# Mutational analysis of a minibinder against a *Microbulbifer* DUF4440 protein

The starting design was a helical minibinder of 64 residues, modelled against a DUF4440 domain-containing protein from *Microbulbifer*. All structures and effects on binding described here came from prediction, not from experiment.

Target sequence: MRAITLSLLLVLAAAQSRADDREELQKLLHHFIDNAASNAEAHQRFWAEDLIYTSSAGKRFGKEQIMQGMEKGADEPMTVSYAAEDVDIRLLGDTAVVAFKLVANDSDKGEKNYYFNTGTFVKRQGDWYVLAWQATQIPEEGSKPKN

Starting binder sequence: MTLKEMVKKLSPEDREALNAYLSVQFPDYEPYTEEDLKDDEVIERRIEKYEPAYRRFLRRVFRR

The binder's second helix lay against a target helix and the neighbouring strands. Its Ala20 touched target Phe61, Gln65 and Ile66, Tyr21 covered Gly69, Met70 and Gly73, and Val24 met His43, Tyr53 and Ile66. The backbones of binder Ser23, Gln25 and Pro27 formed hydrogen bonds to target Tyr53, Tyr82 and Ser56, respectively. From the fifth helix, binder Phe57, Arg60 and Val61 gathered around target Lys72, while Arg56 formed a salt bridge with Glu76.

Each variant was built on and compared with the reference, meaning the best design up to that point.

## 1. Tyr21Leu/Phe26Ser

Tyr21Leu/Phe26Ser was predicted to be tolerated, and the reference was retained. In the second helix, leucine covered target Gly69, Met70 and Gly73 as tyrosine had, suggesting that this surface did not require an aromatic ring. In the following loop, serine gave up the phenylalanine's packing against target Met78 and only grazed Tyr82.

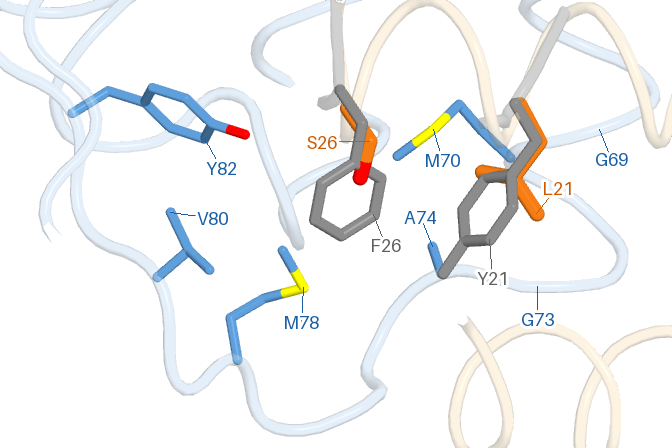
Tyr21Leu/Phe26Ser near target Gly69, Met70, Gly73, Met78 and Tyr82, with old side chains in gray, new ones in orange and target residues in blue. Dashes in these pictures mark polar contacts in a single prediction; the description keeps to bonds found in a majority of the models.

## 2. Glu13Phe/Tyr21His/Arg60Gln

Glu13Phe/Tyr21His/Arg60Gln ranked worse and was discarded. Binder Glu13 had only brushed target Gln68, but Tyr21 had covered the target helix, and Arg60 had lain against Lys72 while hydrogen bonding to the Glu71 backbone. The variant could not be placed reliably on the target, so no new contacts could be assessed and no single mutation blamed.

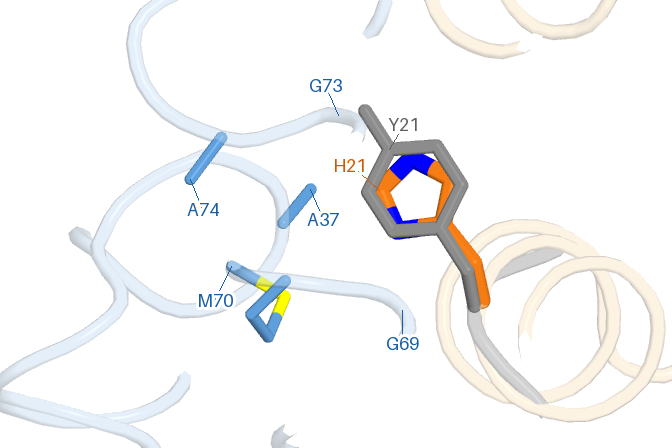
Tyr21His beside target Gly69, Met70, Gly73 and Ala74.

## 3. Leu22Met/Asp28Gly

Leu22Met/Asp28Gly was predicted to be advantageous and became the reference. The contacts did not explain the gain: helical position 22 had no persistent target contact with either residue, and loop position 28 remained at the fringe of target Ser56, Tyr115 and Gln137. Glycine might have eased the loop's backbone geometry, but neither mutation was tested separately.

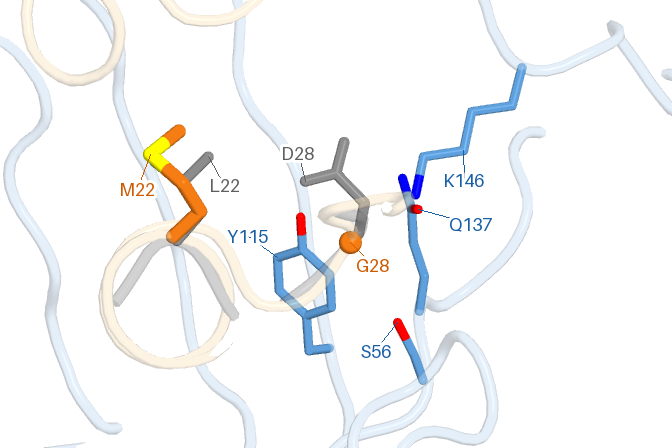
Leu22Met/Asp28Gly, shown with target Ser56, Tyr115 and Gln137.

## 4. Ser23Ala

On this reference, Ser23Ala ranked worse and was not adopted. Like serine, alanine rested against target Phe61 and bonded to Tyr53 through its backbone, an interaction that needs no side-chain hydroxyl. The unchanged contacts offered no reason for the decline.

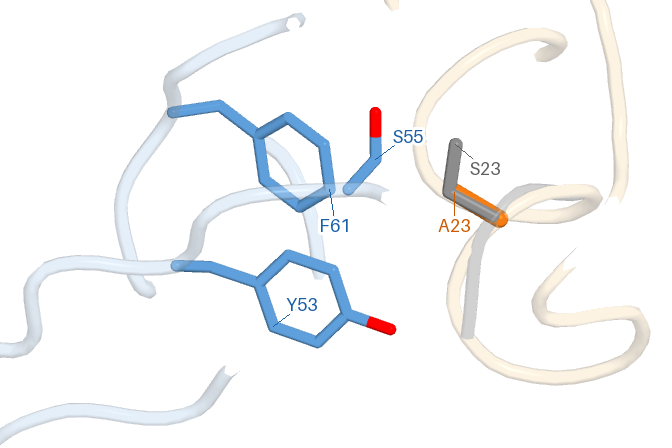
Ser23Ala next to target Tyr53, Ser55 and Phe61.

## 5. Ala20Gly/Gln25Phe

The combination Ala20Gly/Gln25Phe was predicted to be damaging and was set aside. Without its methyl group, binder position 20 lost its packing against target Phe61 and Ile66 and scarcely reached Gln65. Phe25 kept the glutamine's contact with target Ala37 and its backbone bond to Tyr82, and added packing against Met70, Met78 and Tyr82. Binder Val24, however, lost target Tyr53. A gap at position 20, glycine's poor helix propensity or the bulky ring could each have contributed.

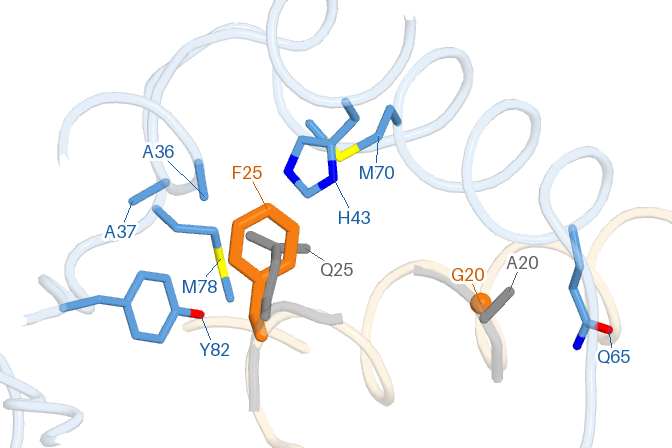
Ala20Gly/Gln25Phe among target Ala37, Gln65, Met70, Met78 and Tyr82.

## 6. Gln25Met

Gln25Met ranked better and was carried forward. At the end of the second helix, methionine preserved the contact with target Ala37 and the backbone bond to Tyr82 while also reaching Met78. A flexible, nonpolar chain probably suited these hydrophobic neighbours better than an amide did. Elsewhere, binder Pro27 gained contact with target Ala135, and Val24 lost His43.

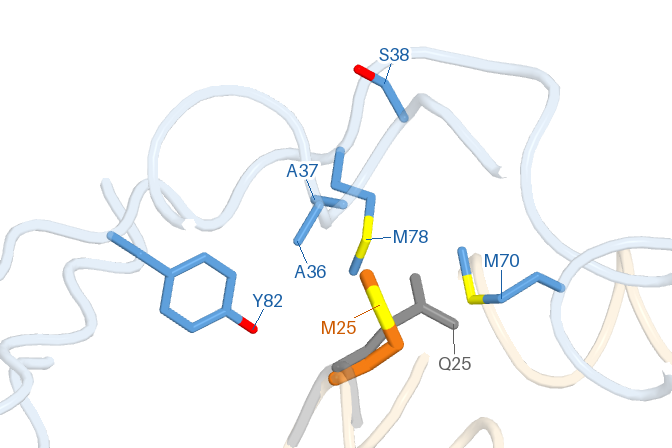
Gln25Met with target Ala37, Met70, Met78 and Tyr82.

## 7. Asn19Glu/Ala53Lys

Asn19Glu/Ala53Lys was predicted to be advantageous, and both mutations entered the reference. In the fifth helix, lysine kept the alanine's packing against target Met78 and added hydrogen bonds to the backbones of Ala37 and Glu76. Its long chain and terminal amine were well suited to reaching carbonyls in these loops. Binder Glu19 came marginally close to target Lys59 and Phe61, where asparagine had made no lasting contact. The lysine offered the more visible explanation, but its contribution was not isolated.

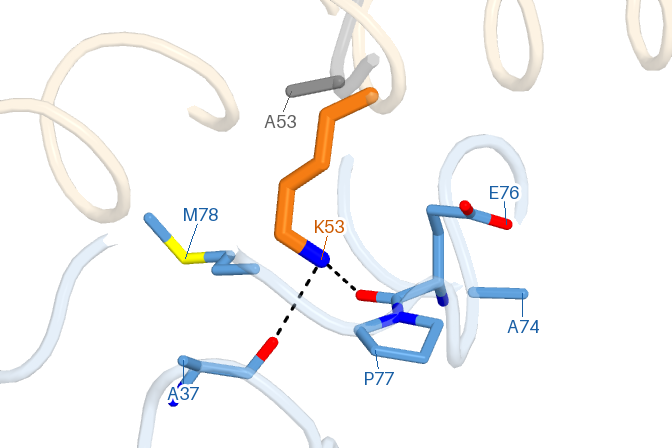
Ala53Lys beside target Ala37, Glu76 and Met78.

## 8. Lys38Glu

With Lys38Glu the design ranked worse, so Lys38 was kept. Neither residue at this third-helix position engaged the target, although binder Val24 lost target His43 and Pro27 lost Tyr82. The charge reversal may have acted indirectly, perhaps through the binder's own electrostatics.

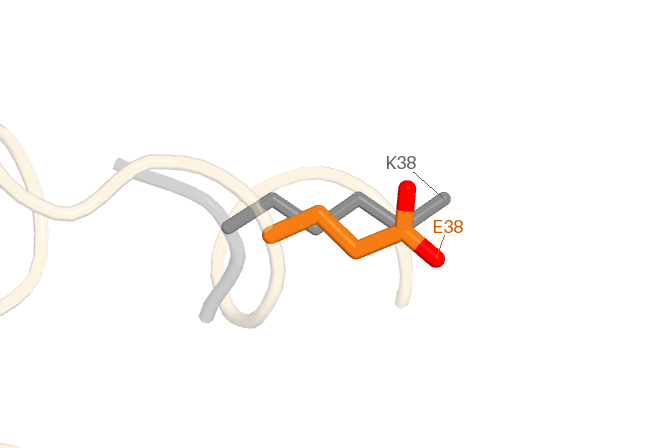
Lys38Glu, with no target residue near enough to be drawn.

## 9. Ser23Ala

Ser23Ala, applied to the updated reference, was predicted to be tolerated but was not adopted. The contacts with target Tyr53 and Phe61 again persisted, while binder Tyr21 gained a hydrogen bond to the target Gly73 backbone and Arg60 a salt bridge with Asp75. The contrast with variant 4 suggested either dependence on the surrounding sequence or variability in the prediction.

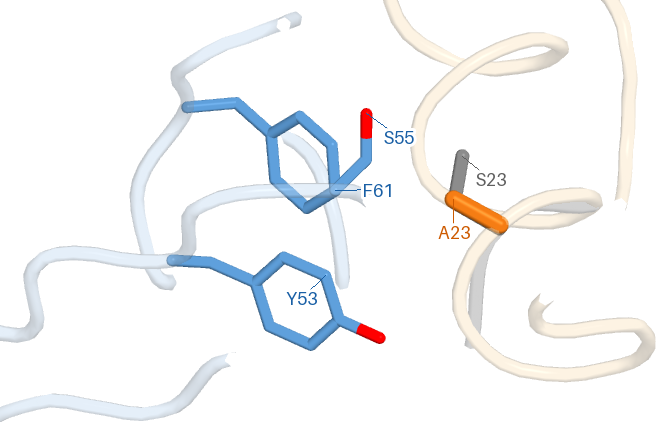
Ser23Ala alongside target Tyr53, Ser55 and Phe61.

## 10. Leu3Tyr/Ser23Ala

Leu3Tyr/Ser23Ala ranked level with the reference, which stayed in place. Position 3, in the first helix, had no regular target contact as leucine or tyrosine, and Ala23 reproduced the serine's interactions. Binder Arg56 and Arg60 both gained salt bridges with target Asp75, showing that added polar contacts did not necessarily raise the ranking.

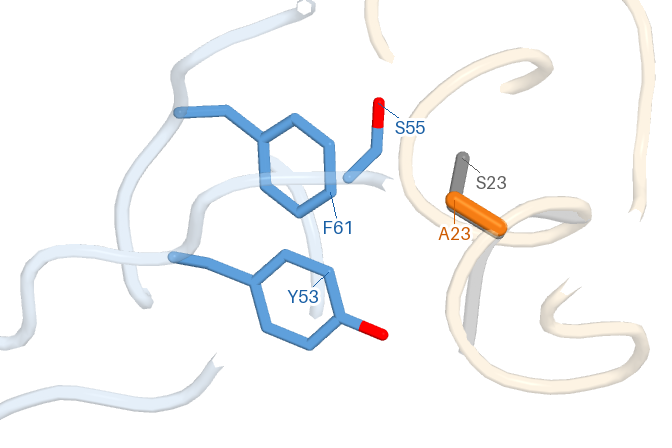
Ser23Ala in the double mutant, with target Tyr53, Ser55 and Phe61.

## 11. Leu3Tyr

Alone, Leu3Tyr made no appreciable difference to the ranking and was not retained. This was consistent with a position that stayed clear of the target. The only contact gained was again the hydrogen bond from binder Tyr21 to the target Gly73 backbone.

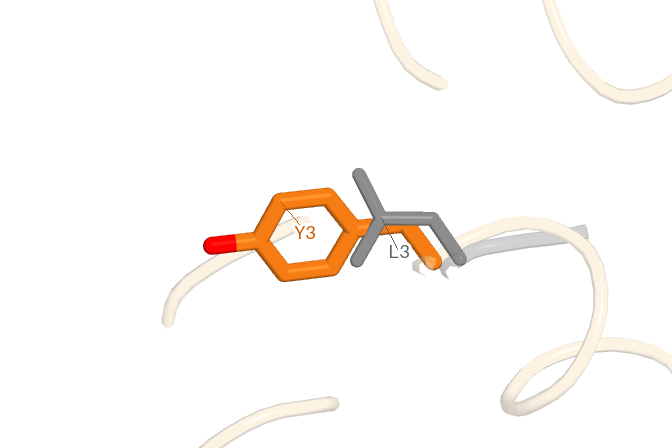
Leu3Tyr, with no target residue within drawing distance.

## 12. Glu19Arg/Pro52Gln

Glu19Arg/Pro52Gln was predicted to be severely damaging and was rejected. Both binder positions had been peripheral, Glu19 near target Lys59 and Phe61, and Pro52 near Pro77. No dependable binding arrangement emerged for the variant. Arginine might have been repelled by target Lys59, or the loss of proline might have altered the start of the fifth helix, but these possibilities could not be separated.

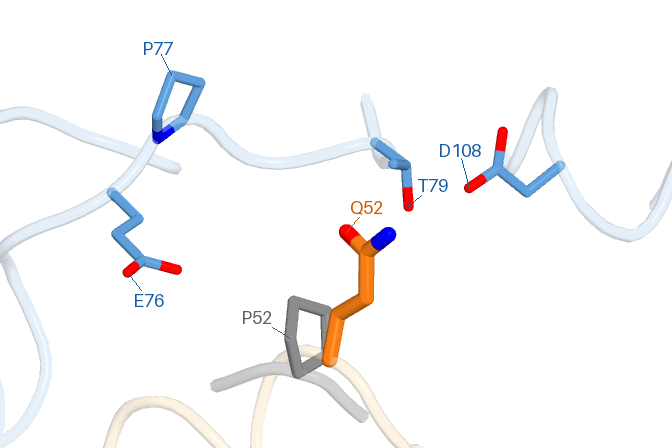
Pro52Gln near target Glu76, Pro77 and Thr79.

## 13. Phe26Ile/Arg60Tyr

Phe26Ile/Arg60Tyr ranked far worse, leaving the reference unchanged. Isoleucine still touched target Met78, but Tyr60 lay against Glu76, abandoning the arginine's contact with Lys72 and its bond to the Glu71 backbone. The binder shifted: its Val24 lost target His43, Met25 lost Met70, Pro27 lost the bond to Ser56, and Glu51 approached the like-charged Asp106. Because serine had been tolerated at position 26 in variant 1, loss of the arginine was the likelier cause, though a penalty from the branched isoleucine remained possible.

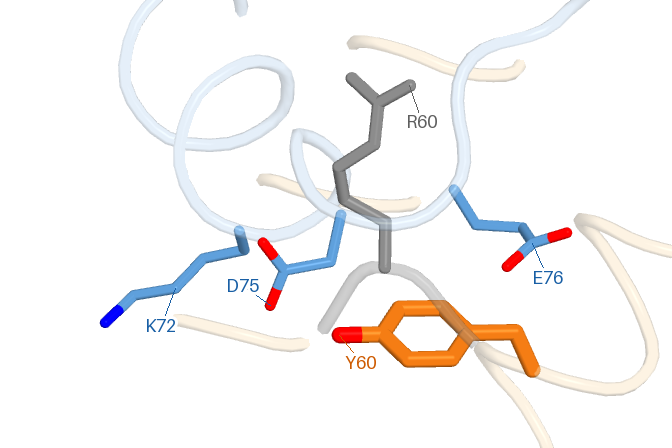
Arg60Tyr with target Lys72, Asp75 and Glu76, the reference binder being superimposed on the variant's pose.

## 14. Tyr21Ala

Tyr21Ala was predicted to be tolerated, without displacing the reference. Alanine still met target Gly69 and Met70, but lost Gly73 and a hydrogen bond to the Ala74 backbone. Meanwhile, binder Val24 gained target Trp47 and Phe61, and Phe26 gained Val80, which may have compensated. Together with variant 1, this indicated that the tyrosine ring was dispensable.

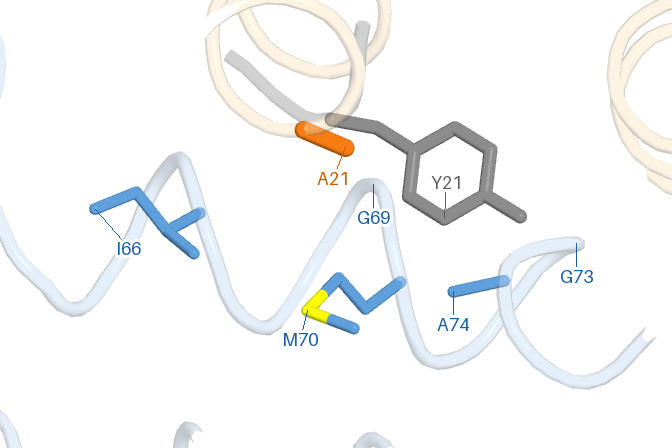
Tyr21Ala against target Gly69, Met70, Gly73 and Ala74.

## 15. Met25Phe/Pro27Asp

Met25Phe/Pro27Asp ranked far below the reference and was dropped. Binder Met25 had packed among target Ala37, Met70 and Met78, and Pro27 against Tyr82 and Tyr115. The variant yielded no trustworthy complex. Aspartate would have placed a charge beside aromatic rings and relaxed the loop that bonded to target Ser56. However, Phe25 had also featured in the lower-ranked variant 5, so either mutation could have been responsible.

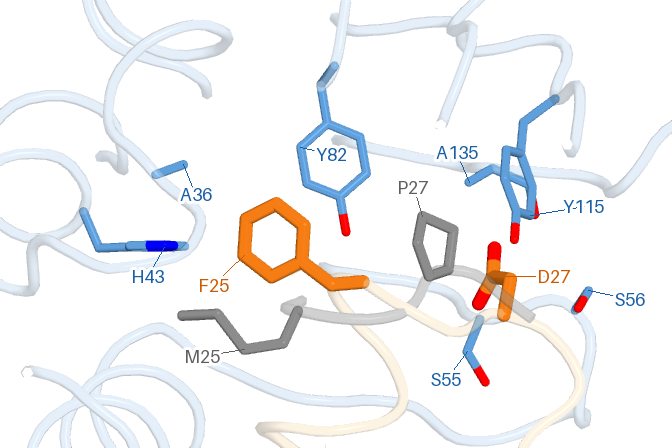
Met25Phe/Pro27Asp with target Ser56, Tyr82, Tyr115 and Ala135.

## 16. Leu3Tyr/Ser23Ala/Tyr54Phe

Leu3Tyr/Ser23Ala/Tyr54Phe ranked better and became the reference. Since the first two mutations had been neutral together in variant 10, the gain pointed to Tyr54Phe, at least in their company. Neither position 3 nor position 54 held a target contact before or after, and Ala23 behaved as serine had. Removing the hydroxyl may instead have improved the fifth helix's packing within the binder. Binder Glu13 gained a hydrogen bond to target Gln68 and Arg60 a salt bridge with Asp75, while the bridges from binder Asp14 to Lys72 and from Arg56 to Glu76 disappeared.

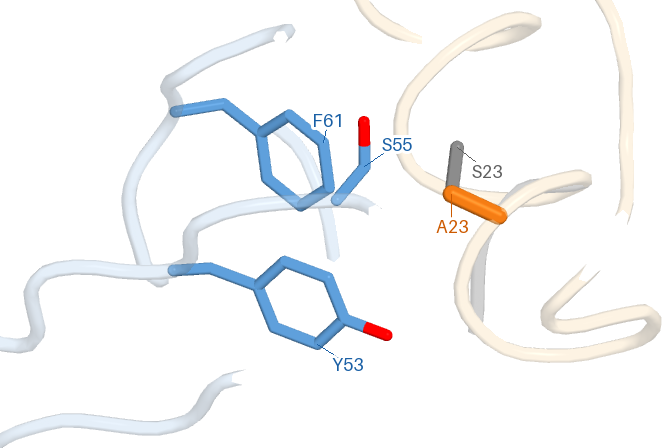
Ser23Ala in the triple mutant, with target Tyr53, Ser55 and Phe61.

## 17. Ala20Leu/Arg56Gln

For Ala20Leu/Arg56Gln the predicted effect was strongly damaging, and neither mutation was kept. Leucine touched target Phe61 and Gln65 but no longer Ile66. Along the same helix, binder Glu13 and Ala17 lost target Gln68, and Ala23 lost Phe61, as though the larger side chain had pushed the helix outward. Gln56 exchanged the arginine's salt bridge with target Asp75 for hydrogen bonds to Glu76 and the Pro77 backbone. Crowding and loss of charge pairing were both plausible causes.

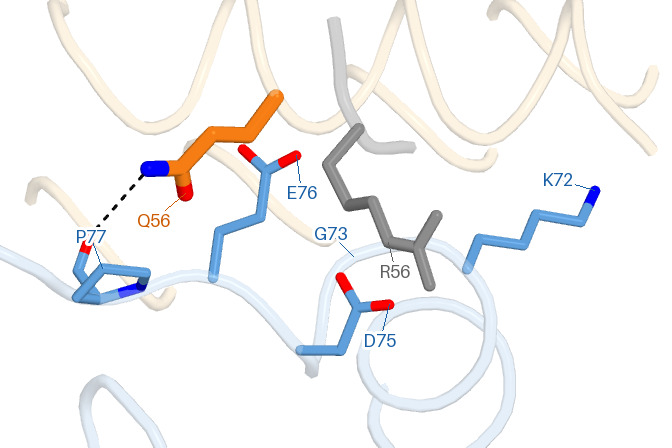
Arg56Gln beside target Asp75, Glu76 and Pro77.

## The final design and the target's preferences

Variant 16 was the best design overall, ranking far better than the start with a confidently predicted interface. It carried Leu3Tyr/Asn19Glu/Leu22Met/Ser23Ala/Gln25Met/Asp28Gly/Ala53Lys/Tyr54Phe.

Final binder sequence: MTYKEMVKKLSPEDREALEAYMAVMFPGYEPYTEEDLKDDEVIERRIEKYEPKFRRFLRRVFRR

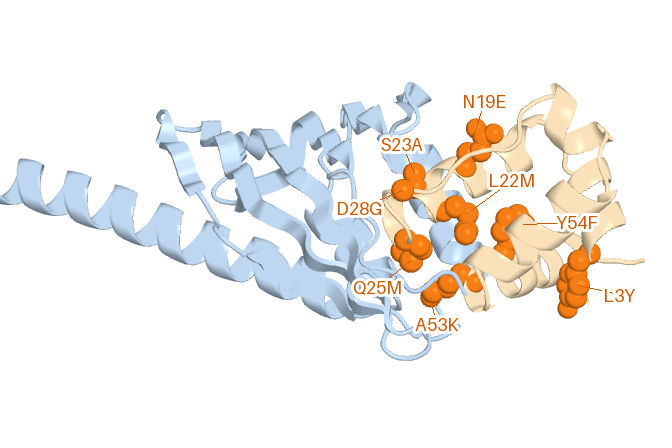
The final complex, with the target in pale blue, the binder in pale orange and side chains that differ from the start as orange spheres.

The predictions favored a compact, nonpolar face on the binder's second helix, with Ala20 against target Phe61 and Ile66, and the unvaried Val24 against His43, Tyr53 and Ile66. The clearest single gain came from methionine at position 25, which ultimately lay among target Ala37, Met70 and Met78. Binder Pro27 continued this surface onto target Tyr82 and Tyr115. Position 21 accepted tyrosine, leucine or alanine, and position 23, which bonded through its backbone, took serine or alanine depending on the background.

On the fifth helix, the favored designs presented long, positively charged side chains: Lys53 to backbone carbonyls in the target's loops, and Arg56 and Arg60 to the acidic region around target Asp75. The unvaried binder Phe57 and Val61 packed against target Lys72. Outside the steady contacts, the predictions preferred Lys38 to glutamate and, in the setting tested, Phe54 to tyrosine.

The changes to avoid, on these predictions, were glycine or leucine at binder position 20, phenylalanine at 25, aspartate at 27, arginine at 19, glutamine at 52, and loss of the arginine at 56 or 60. Each appeared only alongside other mutations, so the evidence against any one of them remained provisional.